Tuning a minibinder against protein deglycase YajL

The binder covers a patch of protein deglycase YajL where helices and loops meet. Acidic side chains surround exposed valine and leucine, with an arginine near one edge.

Target sequence: MSARALVCLAPGTEETEAVTTIDLLVRGGISVTTASVASDGDLTITCSRGVKLLADAPLVEVADGEFDIIVLPGGLKGAECFRDSPLLVETVRQFHLSGRIVAAICAAAGTVLVPHELFPIANMTGFPGLKETIPEAQWQDKRMVWDPRFNLLTSQGPGTAMDFALKIIHLLAGKEKAAEVAAQVVLPPGIFDYRV

Starting binder, an 81-residue minibinder: MSELEIKLHHRIAFILVKYLVKAILKLIKKLENGDTDGIEEDIEHAEDLLDTLAEYISAEEIEEMRKEFKVLKKQLRRLQQ

This is the structural model for those sequences.
């Protein structure tokens, strides 16, 4: 059975982060379901720069499904929608409590995870311009932070979205699959160095 | 509220109840096994779920759930003694 990812989308989601993650996970053989976190269940999501995405389902329909990872893209307004959704917040907690992976990029860690105390001692990173939303003791100044104690993956922004997605593939499908996908996407030097 | 919004509201309540049941069963299992590890965190989680669920169900329903949970909390607190 291939790994399964739940990617959350909300009005104002950062489309570069969301679409890059979806694209690479599919290349990695991961089954992706996109969930709308709009309060009215609208599947059409207008992202932060005007791209319109059609989510597969409203979150309520898929939140209790069998997924290996939940992914929270950034975009400040999108992350605020996540923060303010009781179902989304509790779904993230369910992933954490069951030992499944929570992955958050850009604004998502500081906007969603920190206020709800979902990972109060985990190492994390986020968008550098929002560094103050993450406790100094938890902040790591790195493009990507994996904390295996709590199964938390965090990353900084659109420019780290490929790093983020490749790490998810590594965690769910193994190093060779991640290297295979990395070879397909013409990465800039120094971002990711997998050997066959 | 529109008919669609009422249906979504009811479905959210259902999922939150499902999560509450899981949290309660975890506590019941700890009670049965005499396991005191992490029960204060687990109690707090169940209470947070009850507080969230109160936004989605009637006051009468949530009060009944709180009364039942209060009984379980007393049993768990005796286990910690």
């Amino acid at each position: 059975m291939s790994a399964r990812a739940l990617v959350c989308l909300a009005p104002g989601t950062e489309e570069t982060e969301a679409v890059t993650t979806i694209d690479l996970l599919v290349r990695g053989g991961i089954s992706v379901t996109t969930a709308s976190v709009a309060s009215d269940g609208d599947l059409t999501i207008t992202c932060s720069r005007g791209v319109k995405l059609l989510a597969d389902a409203p979150l309520v329909e898929v939140a209790d499904g069998e997924f290996d990872i939940i992914v929270l893209p950034g975009g400040l307004k999108g992350a605020e929608c996540f923060r303010d959704s009781p179902l989304l917040v509790e779904t993230v907690r369910q992933f954490h409590l069951s030992g499944r992976i929570v992955a958050a990029i850009c604004a998502a860690a500081g906007t969603v995870l920190v206020p709800h105390e979902l990972f109060p001692i985990a190492n994390m990173t986020g968008f550098p311009g929002l560094k103050e939303t993450i406790p100094e003791a938890q902040w790591q100044d790195k493009r990507m932070v994996w904390d295996p104690r709590f199964n938390l993956l965090t990353s900084q922004g659109p420019g780290t979205a490929m790093d983020f997605a490749l790490k998810i593939i590594h965690l769910l499908a193994g190093k060779e699959k991640a290297a295979e996908v990395a070879a397909q996407v013409v990465l800039p030097p120094g971002i990711f160095d997998y050997r066959v | 509220m529109s008919e669609l919004e009422i249906k979504l509201h009811h479905r959210i309540a259902f999922i939150l109840v499902k999560y509450l049941v899981k949290a309660i069963l975890k506590l019941i299992k700890k009670l049965e096994n005499g396991d005191t590890d992490g029960i204060e965190e687990d109690i707090e989680h169940a209470e947070d779920l009850l507080d969230t669920l109160a936004e989605y169900i009637s006051a009468e329903e949530i009060e009944e759930m709180r009364k039942e949970f209060k009984v379980l909390k007393k049993q768990l607190r005796r286990l910690q003694q």

All structures and binding outcomes here are computed predictions rather than laboratory measurements.

At the start, the binder's first helix lies across the target's Val60 and Leu87 and forms salt bridges to its Glu61 and Asp64. The second helix meets the target's Glu90, Arg93 and Leu97. Every swap is in the binder, and each variant is compared with the current lead, initially the starting design.

Can you tell whether L8F+K22R improves predicted affinity for the target?

Result: No, predicted affinity is steady. In the first helix, Phe8 trades leucine's contact with the target's Asp40 for Gly41, Pro58 and Val60. Arg22 hydrogen-bonds to the target's Gln94, which lysine only grazed. The new contacts bring no net gain, and neither swap is kept.

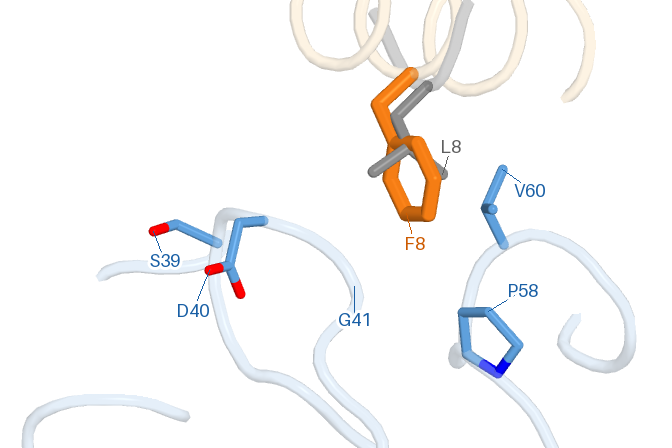
L8F beside the target's Asp40, Gly41, Pro58 and Val60, with the old side chain gray, the new one orange and target residues blue. These views use one predicted model apiece and draw its polar contacts as dashes; the description keeps to bonds found in a majority of the models.

Would T52V count as an affinity-maturing change?

Result: Yes, it matures predicted affinity. In the second helix, Thr52 only brushed the target's Pro86, whereas Val52 rests against Glu90. Replacing a hydroxyl with a methyl probably suits the carbon stem of that glutamate. The binder's Tyr19 also reaches the target's Thr91, though its His45 loses a hydrogen bond to Glu90. This variant becomes the current lead.

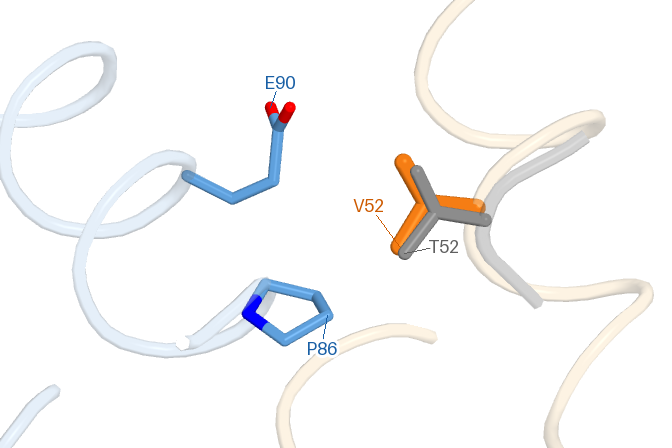
T52V with the target's Pro86 and Glu90.

Will L4I+Y19W+D48I let the binder engage the target more strongly?

Result: Yes, far more strongly in the prediction. In the first helix, Trp19 keeps tyrosine's contacts with the target's Glu90, Thr91 and Gln94 and extends to Ala63, Asp64 and Leu87. Its hydrogen bond goes to Asp64 instead of Thr91. In the second helix, Ile48 leans on the target's Arg93, where aspartate had no lasting contact. Ile4, like leucine, just skims the target's Asp40. Broader nonpolar coverage plausibly helps, but this variant cannot divide the credit. All three swaps are carried forward.

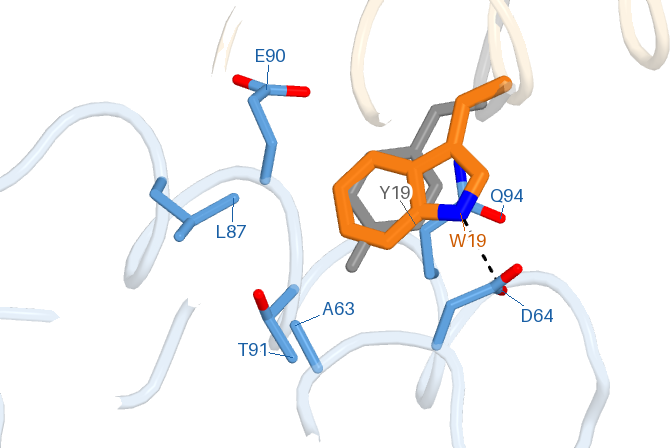
Y19W among the target's Ala63, Asp64, Leu87, Glu90, Thr91 and Gln94.

Does R11N+H45E improve binding to the target?

Result: No, it makes predicted binding worse. Asn11, short and neutral, still touches the target's Val60 but loses arginine's salt bridge to Glu61. Glu45 keeps histidine's contact with the target's Leu97 but leaves Arg93. Both swaps make the binder more negative, which may be unwelcome on this acidic surface. Both are dropped.

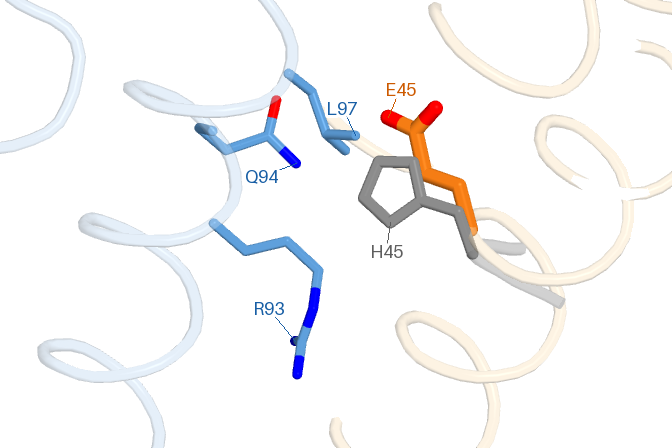
H45E near the target's Arg93, Gln94 and Leu97.

Can you say whether L8K+W19F+H45Y raises predicted affinity?

Result: No, predicted affinity drops sharply. Phe19 holds only the target's Thr91 and Gln94, giving up tryptophan's wider reach and its hydrogen bond. Lys8 leaves the target's Asp40 to hydrogen-bond with the Ser39 backbone, while Tyr45 retains histidine's contacts. The smaller ring at 19 is a suspect, though not isolated here. The current lead stands.

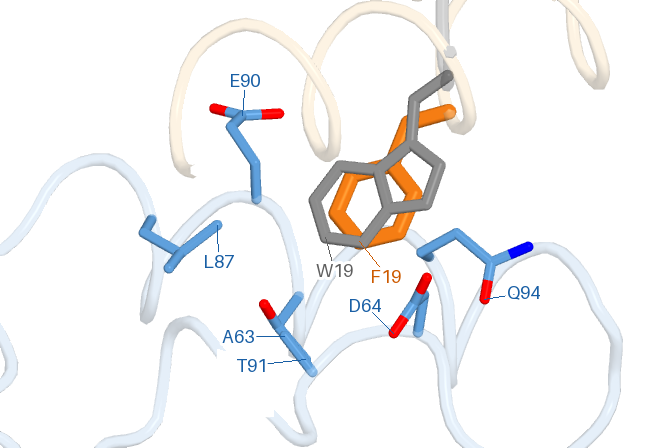
W19F with the target's Ala63, Asp64, Leu87, Glu90, Thr91 and Gln94.

Would I4Y+L16N be considered affinity-maturing?

Result: No, it erodes predicted affinity. Tyr4 reaches the target's Gly41 and hydrogen-bonds to its backbone, but the small, polar Asn16 loses leucine's contact with the target's Glu90. The binder's Trp19 also loses its hydrogen bond to Asp64. Losses in the middle of the interface may outweigh a gain at its edge, and neither swap is kept.

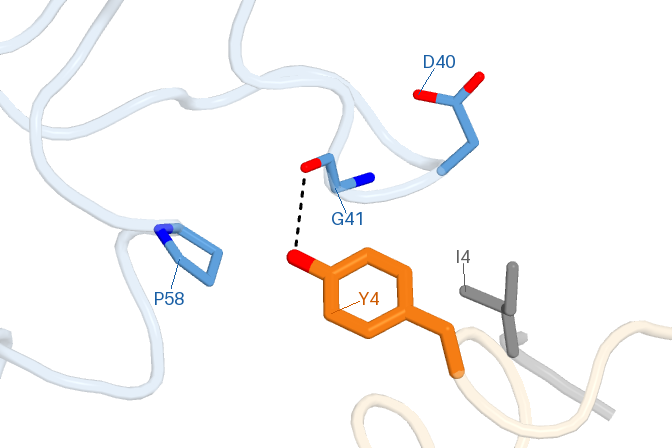
I4Y beside the target's Asp40, Gly41 and Pro58.

Will R11K make the binder hold the target more strongly?

Result: No, about as strongly in the model. Lys11 preserves both the contact with the target's Val60 and the salt bridge to Glu61, suggesting that either long, positive side chain serves. Arg11 stays.

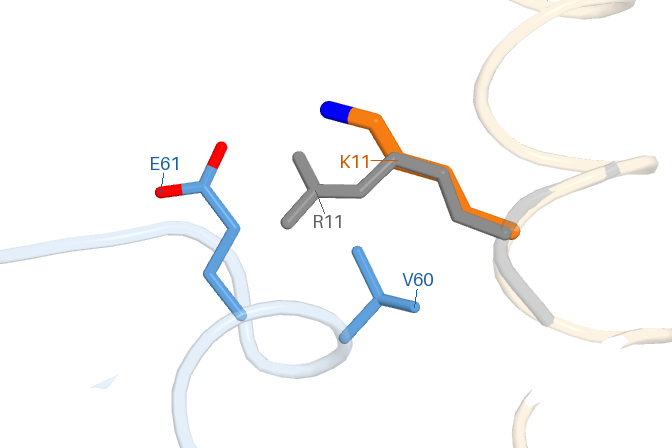
R11K with the target's Val60 and Glu61.

Does Y56G improve binding?

Result: No, it makes predicted binding much worse. Tyr56, in the second helix, only grazed the target's Pro86, and glycine has no lasting contact. The binder's Val52 also slips off the target's Glu90. These small changes hardly explain so large a drop. Glycine may loosen the helix or remove support that the ring gave the fold. Tyr56 stays.

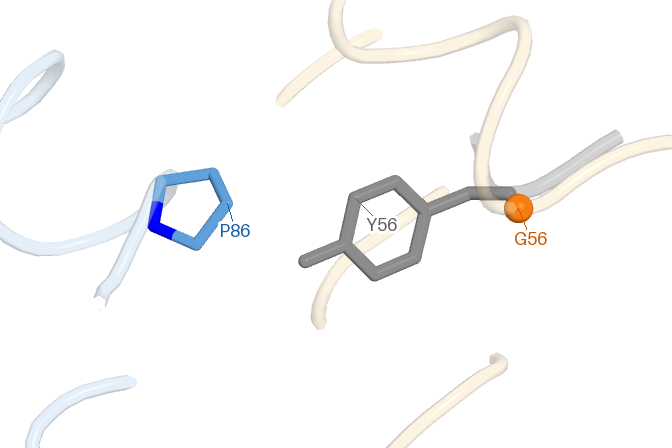
Y56G next to the target's Pro86.

Can you tell whether I4V improves predicted affinity?

Result: No, predicted affinity is steady. Both side chains merely skim the target's Asp40, so trimming a carbon here apparently costs little. The current lead keeps Ile4.

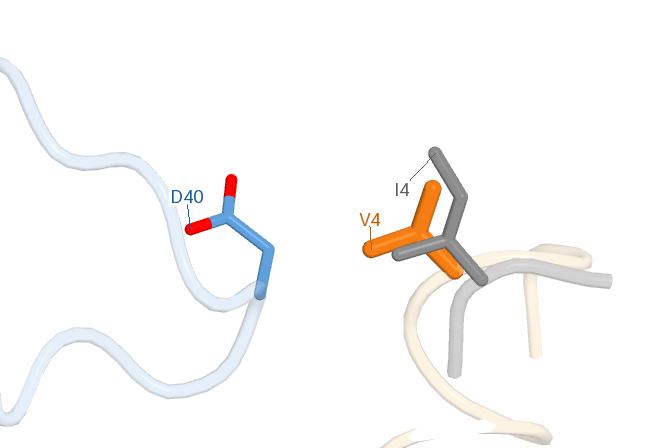
I4V near the target's Asp40.

Would R11P+I15L+L16Y mature affinity?

Result: No, it erodes predicted affinity. Pro11 loses the salt bridge to the target's Glu61, and proline tends to disrupt a helix. Leu15 touches the target's Asp64 instead of Val60. Tyr16 keeps the contact with Glu90 and adds a hydrogen bond to the target's Pro86 backbone, but the binder's Ile12 comes away from Leu87. Proline is a plausible cause, though not tested alone. All three swaps are dropped.

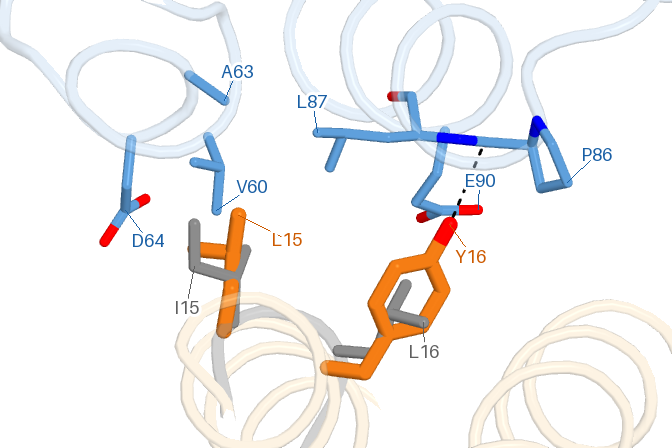
I15L+L16Y with the target's Val60, Ala63, Asp64, Pro86, Leu87 and Glu90.

Will L8E+E55Q let the binder engage more strongly?

Result: No, it is predicted to engage about as strongly. Glu8 shifts from the target's Asp40 to Val60, and Gln55, in the second helix, brushes the target's Pro86 as glutamate did. Position 8 seems to tolerate even an acid, at least in this pairing. The current lead is unchanged.

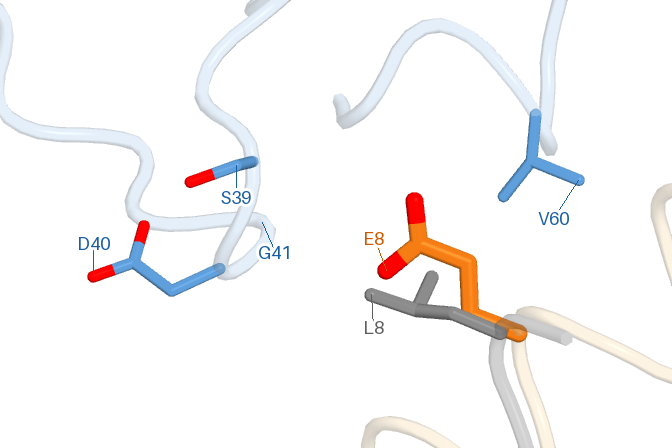
L8E beside the target's Ser39, Asp40, Gly41 and Val60.

Does L8M+K22R improve binding to the target?

Result: Yes, predicted binding improves. The flexible Met8 leaves the target's Asp40 and settles against Gly41 and Val60. Arg22 forms a salt bridge with the target's Asp64, which lysine only grazed, and the binder's Ile4 closes in on Asp40. K22R brought no gain alongside L8F, but that was on an earlier design where it met Gln94, so the credit remains shared. Both swaps join the current lead.

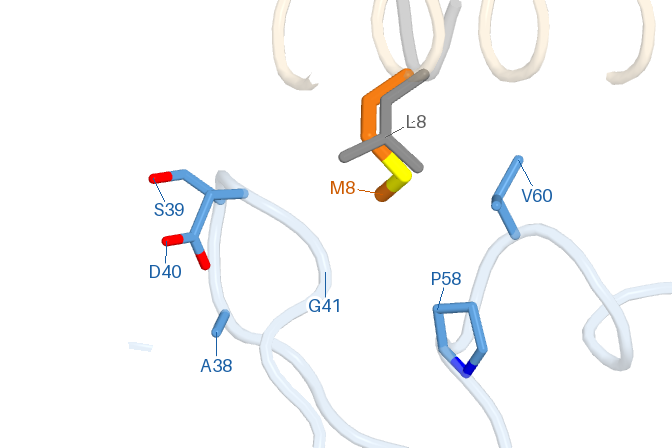
L8M with the target's Ser39, Asp40, Gly41, Pro58 and Val60.

Can you say whether W19F alone raises predicted affinity?

Result: No, predicted affinity drops. Phe19 covers much of the same surface but misses the target's Leu87 and, lacking a ring NH, cannot hydrogen-bond to Asp64. The binder's Arg22 loses its salt bridge there too. This single swap suggests that tryptophan's size and hydrogen bond are useful, and Trp19 stays.

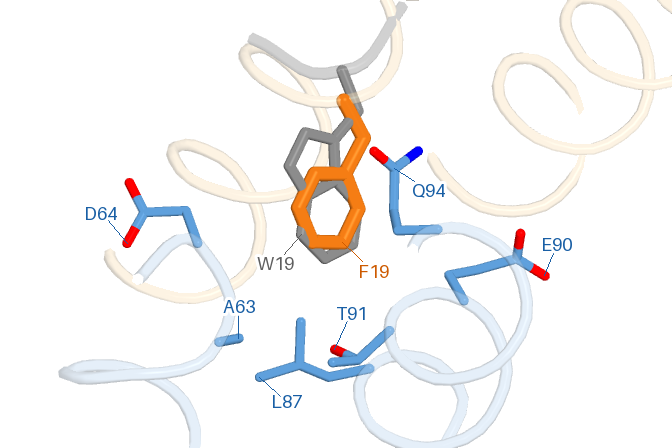
W19F among the target's Ala63, Asp64, Leu87, Glu90, Thr91 and Gln94.

Would L25E be an affinity-maturing change?

Result: No, predicted affinity stays flat. Neither side chain at this first-helix position has lasting contact with the target, which probably explains why the new charge matters little. Leu25 stays.

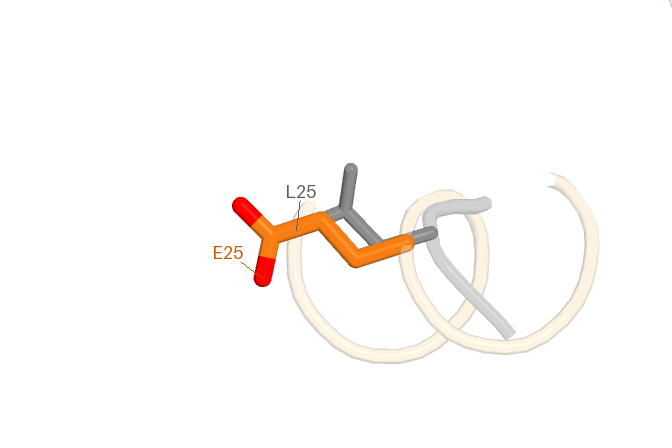
L25E, with no target residue close enough to be drawn.

Will R11K+W19F+A59P make the binder engage more strongly?

Result: No, less strongly in the prediction. Lys11 keeps the salt bridge to the target's Glu61, and position 59, in the third helix, stays clear of the target. Phe19 again loses the target's Leu87 and the hydrogen bond to Asp64. Since R11K alone was neutral and W19F alone hurt, the ring swap is the likeliest cause. None is kept.

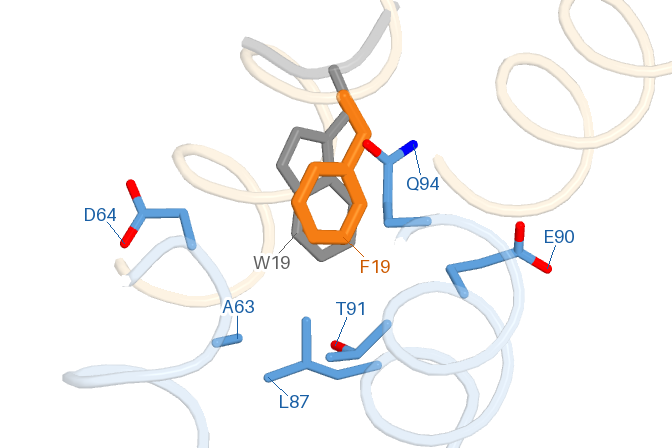
W19F beside the target's Ala63, Asp64, Leu87, Glu90, Thr91 and Gln94.

Does I15V improve binding?

Result: No, it is predicted to be roughly neutral. Val15 touches the target's Leu87 where isoleucine touched Val60, apparently an even trade of nonpolar partners. Ile15 stays.

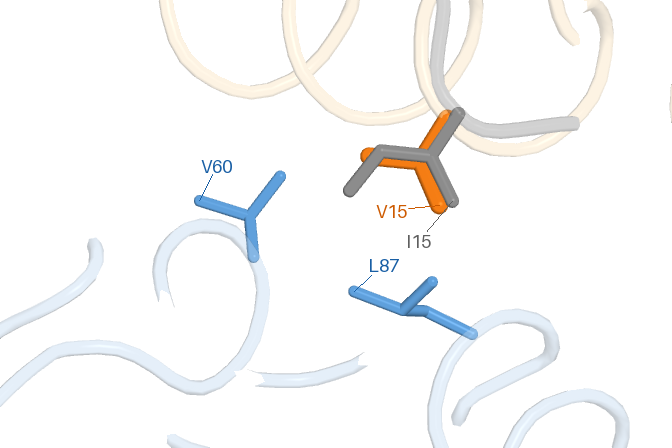
I15V with the target's Val60 and Leu87.

The best design overall carries L4I+L8M+Y19W+K22R+D48I+T52V. It is predicted to bind far better than the start, with a confidently modelled interface.

Final binder: MSEIEIKMHHRIAFILVKWLVRAILKLIKKLENGDTDGIEEDIEHAEILLDVLAEYISAEEIEEMRKEFKVLKKQLRRLQQ

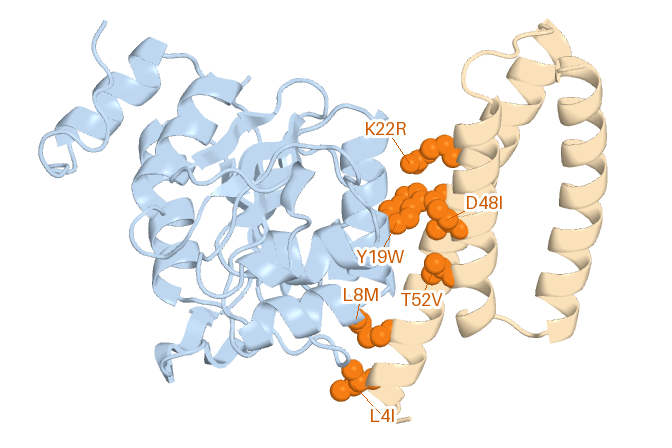
The whole final complex, with the target pale blue, the binder pale orange and side chains that differ from the start as orange spheres.

Against this target, the predictions favor tryptophan at binder position 19, spanning the target's Ala63, Leu87, Glu90, Thr91 and Gln94 and hydrogen-bonding to Asp64. Around it, nonpolar side chains at 8, 12 and 15 cover the target's Val60 and Leu87. Leu16, Val52 and Ile48 lie against the target's Glu90 and Arg93, whose long side chains offer carbon surface despite their charge. Of these, only Val52 shows its benefit in isolation.

The favored designs also face the target's acids with positive charge: arginine or lysine at binder position 11 for Glu61, and Lys18 and Arg22 for Asp64. Binder positions 4, 15 and 25 tolerate the single swaps tried there. The predictions argue against phenylalanine at 19 and glycine at 56. Less firmly, because these swaps came in combination, they also discourage asparagine or proline at 11, asparagine at 16 and glutamate at 45.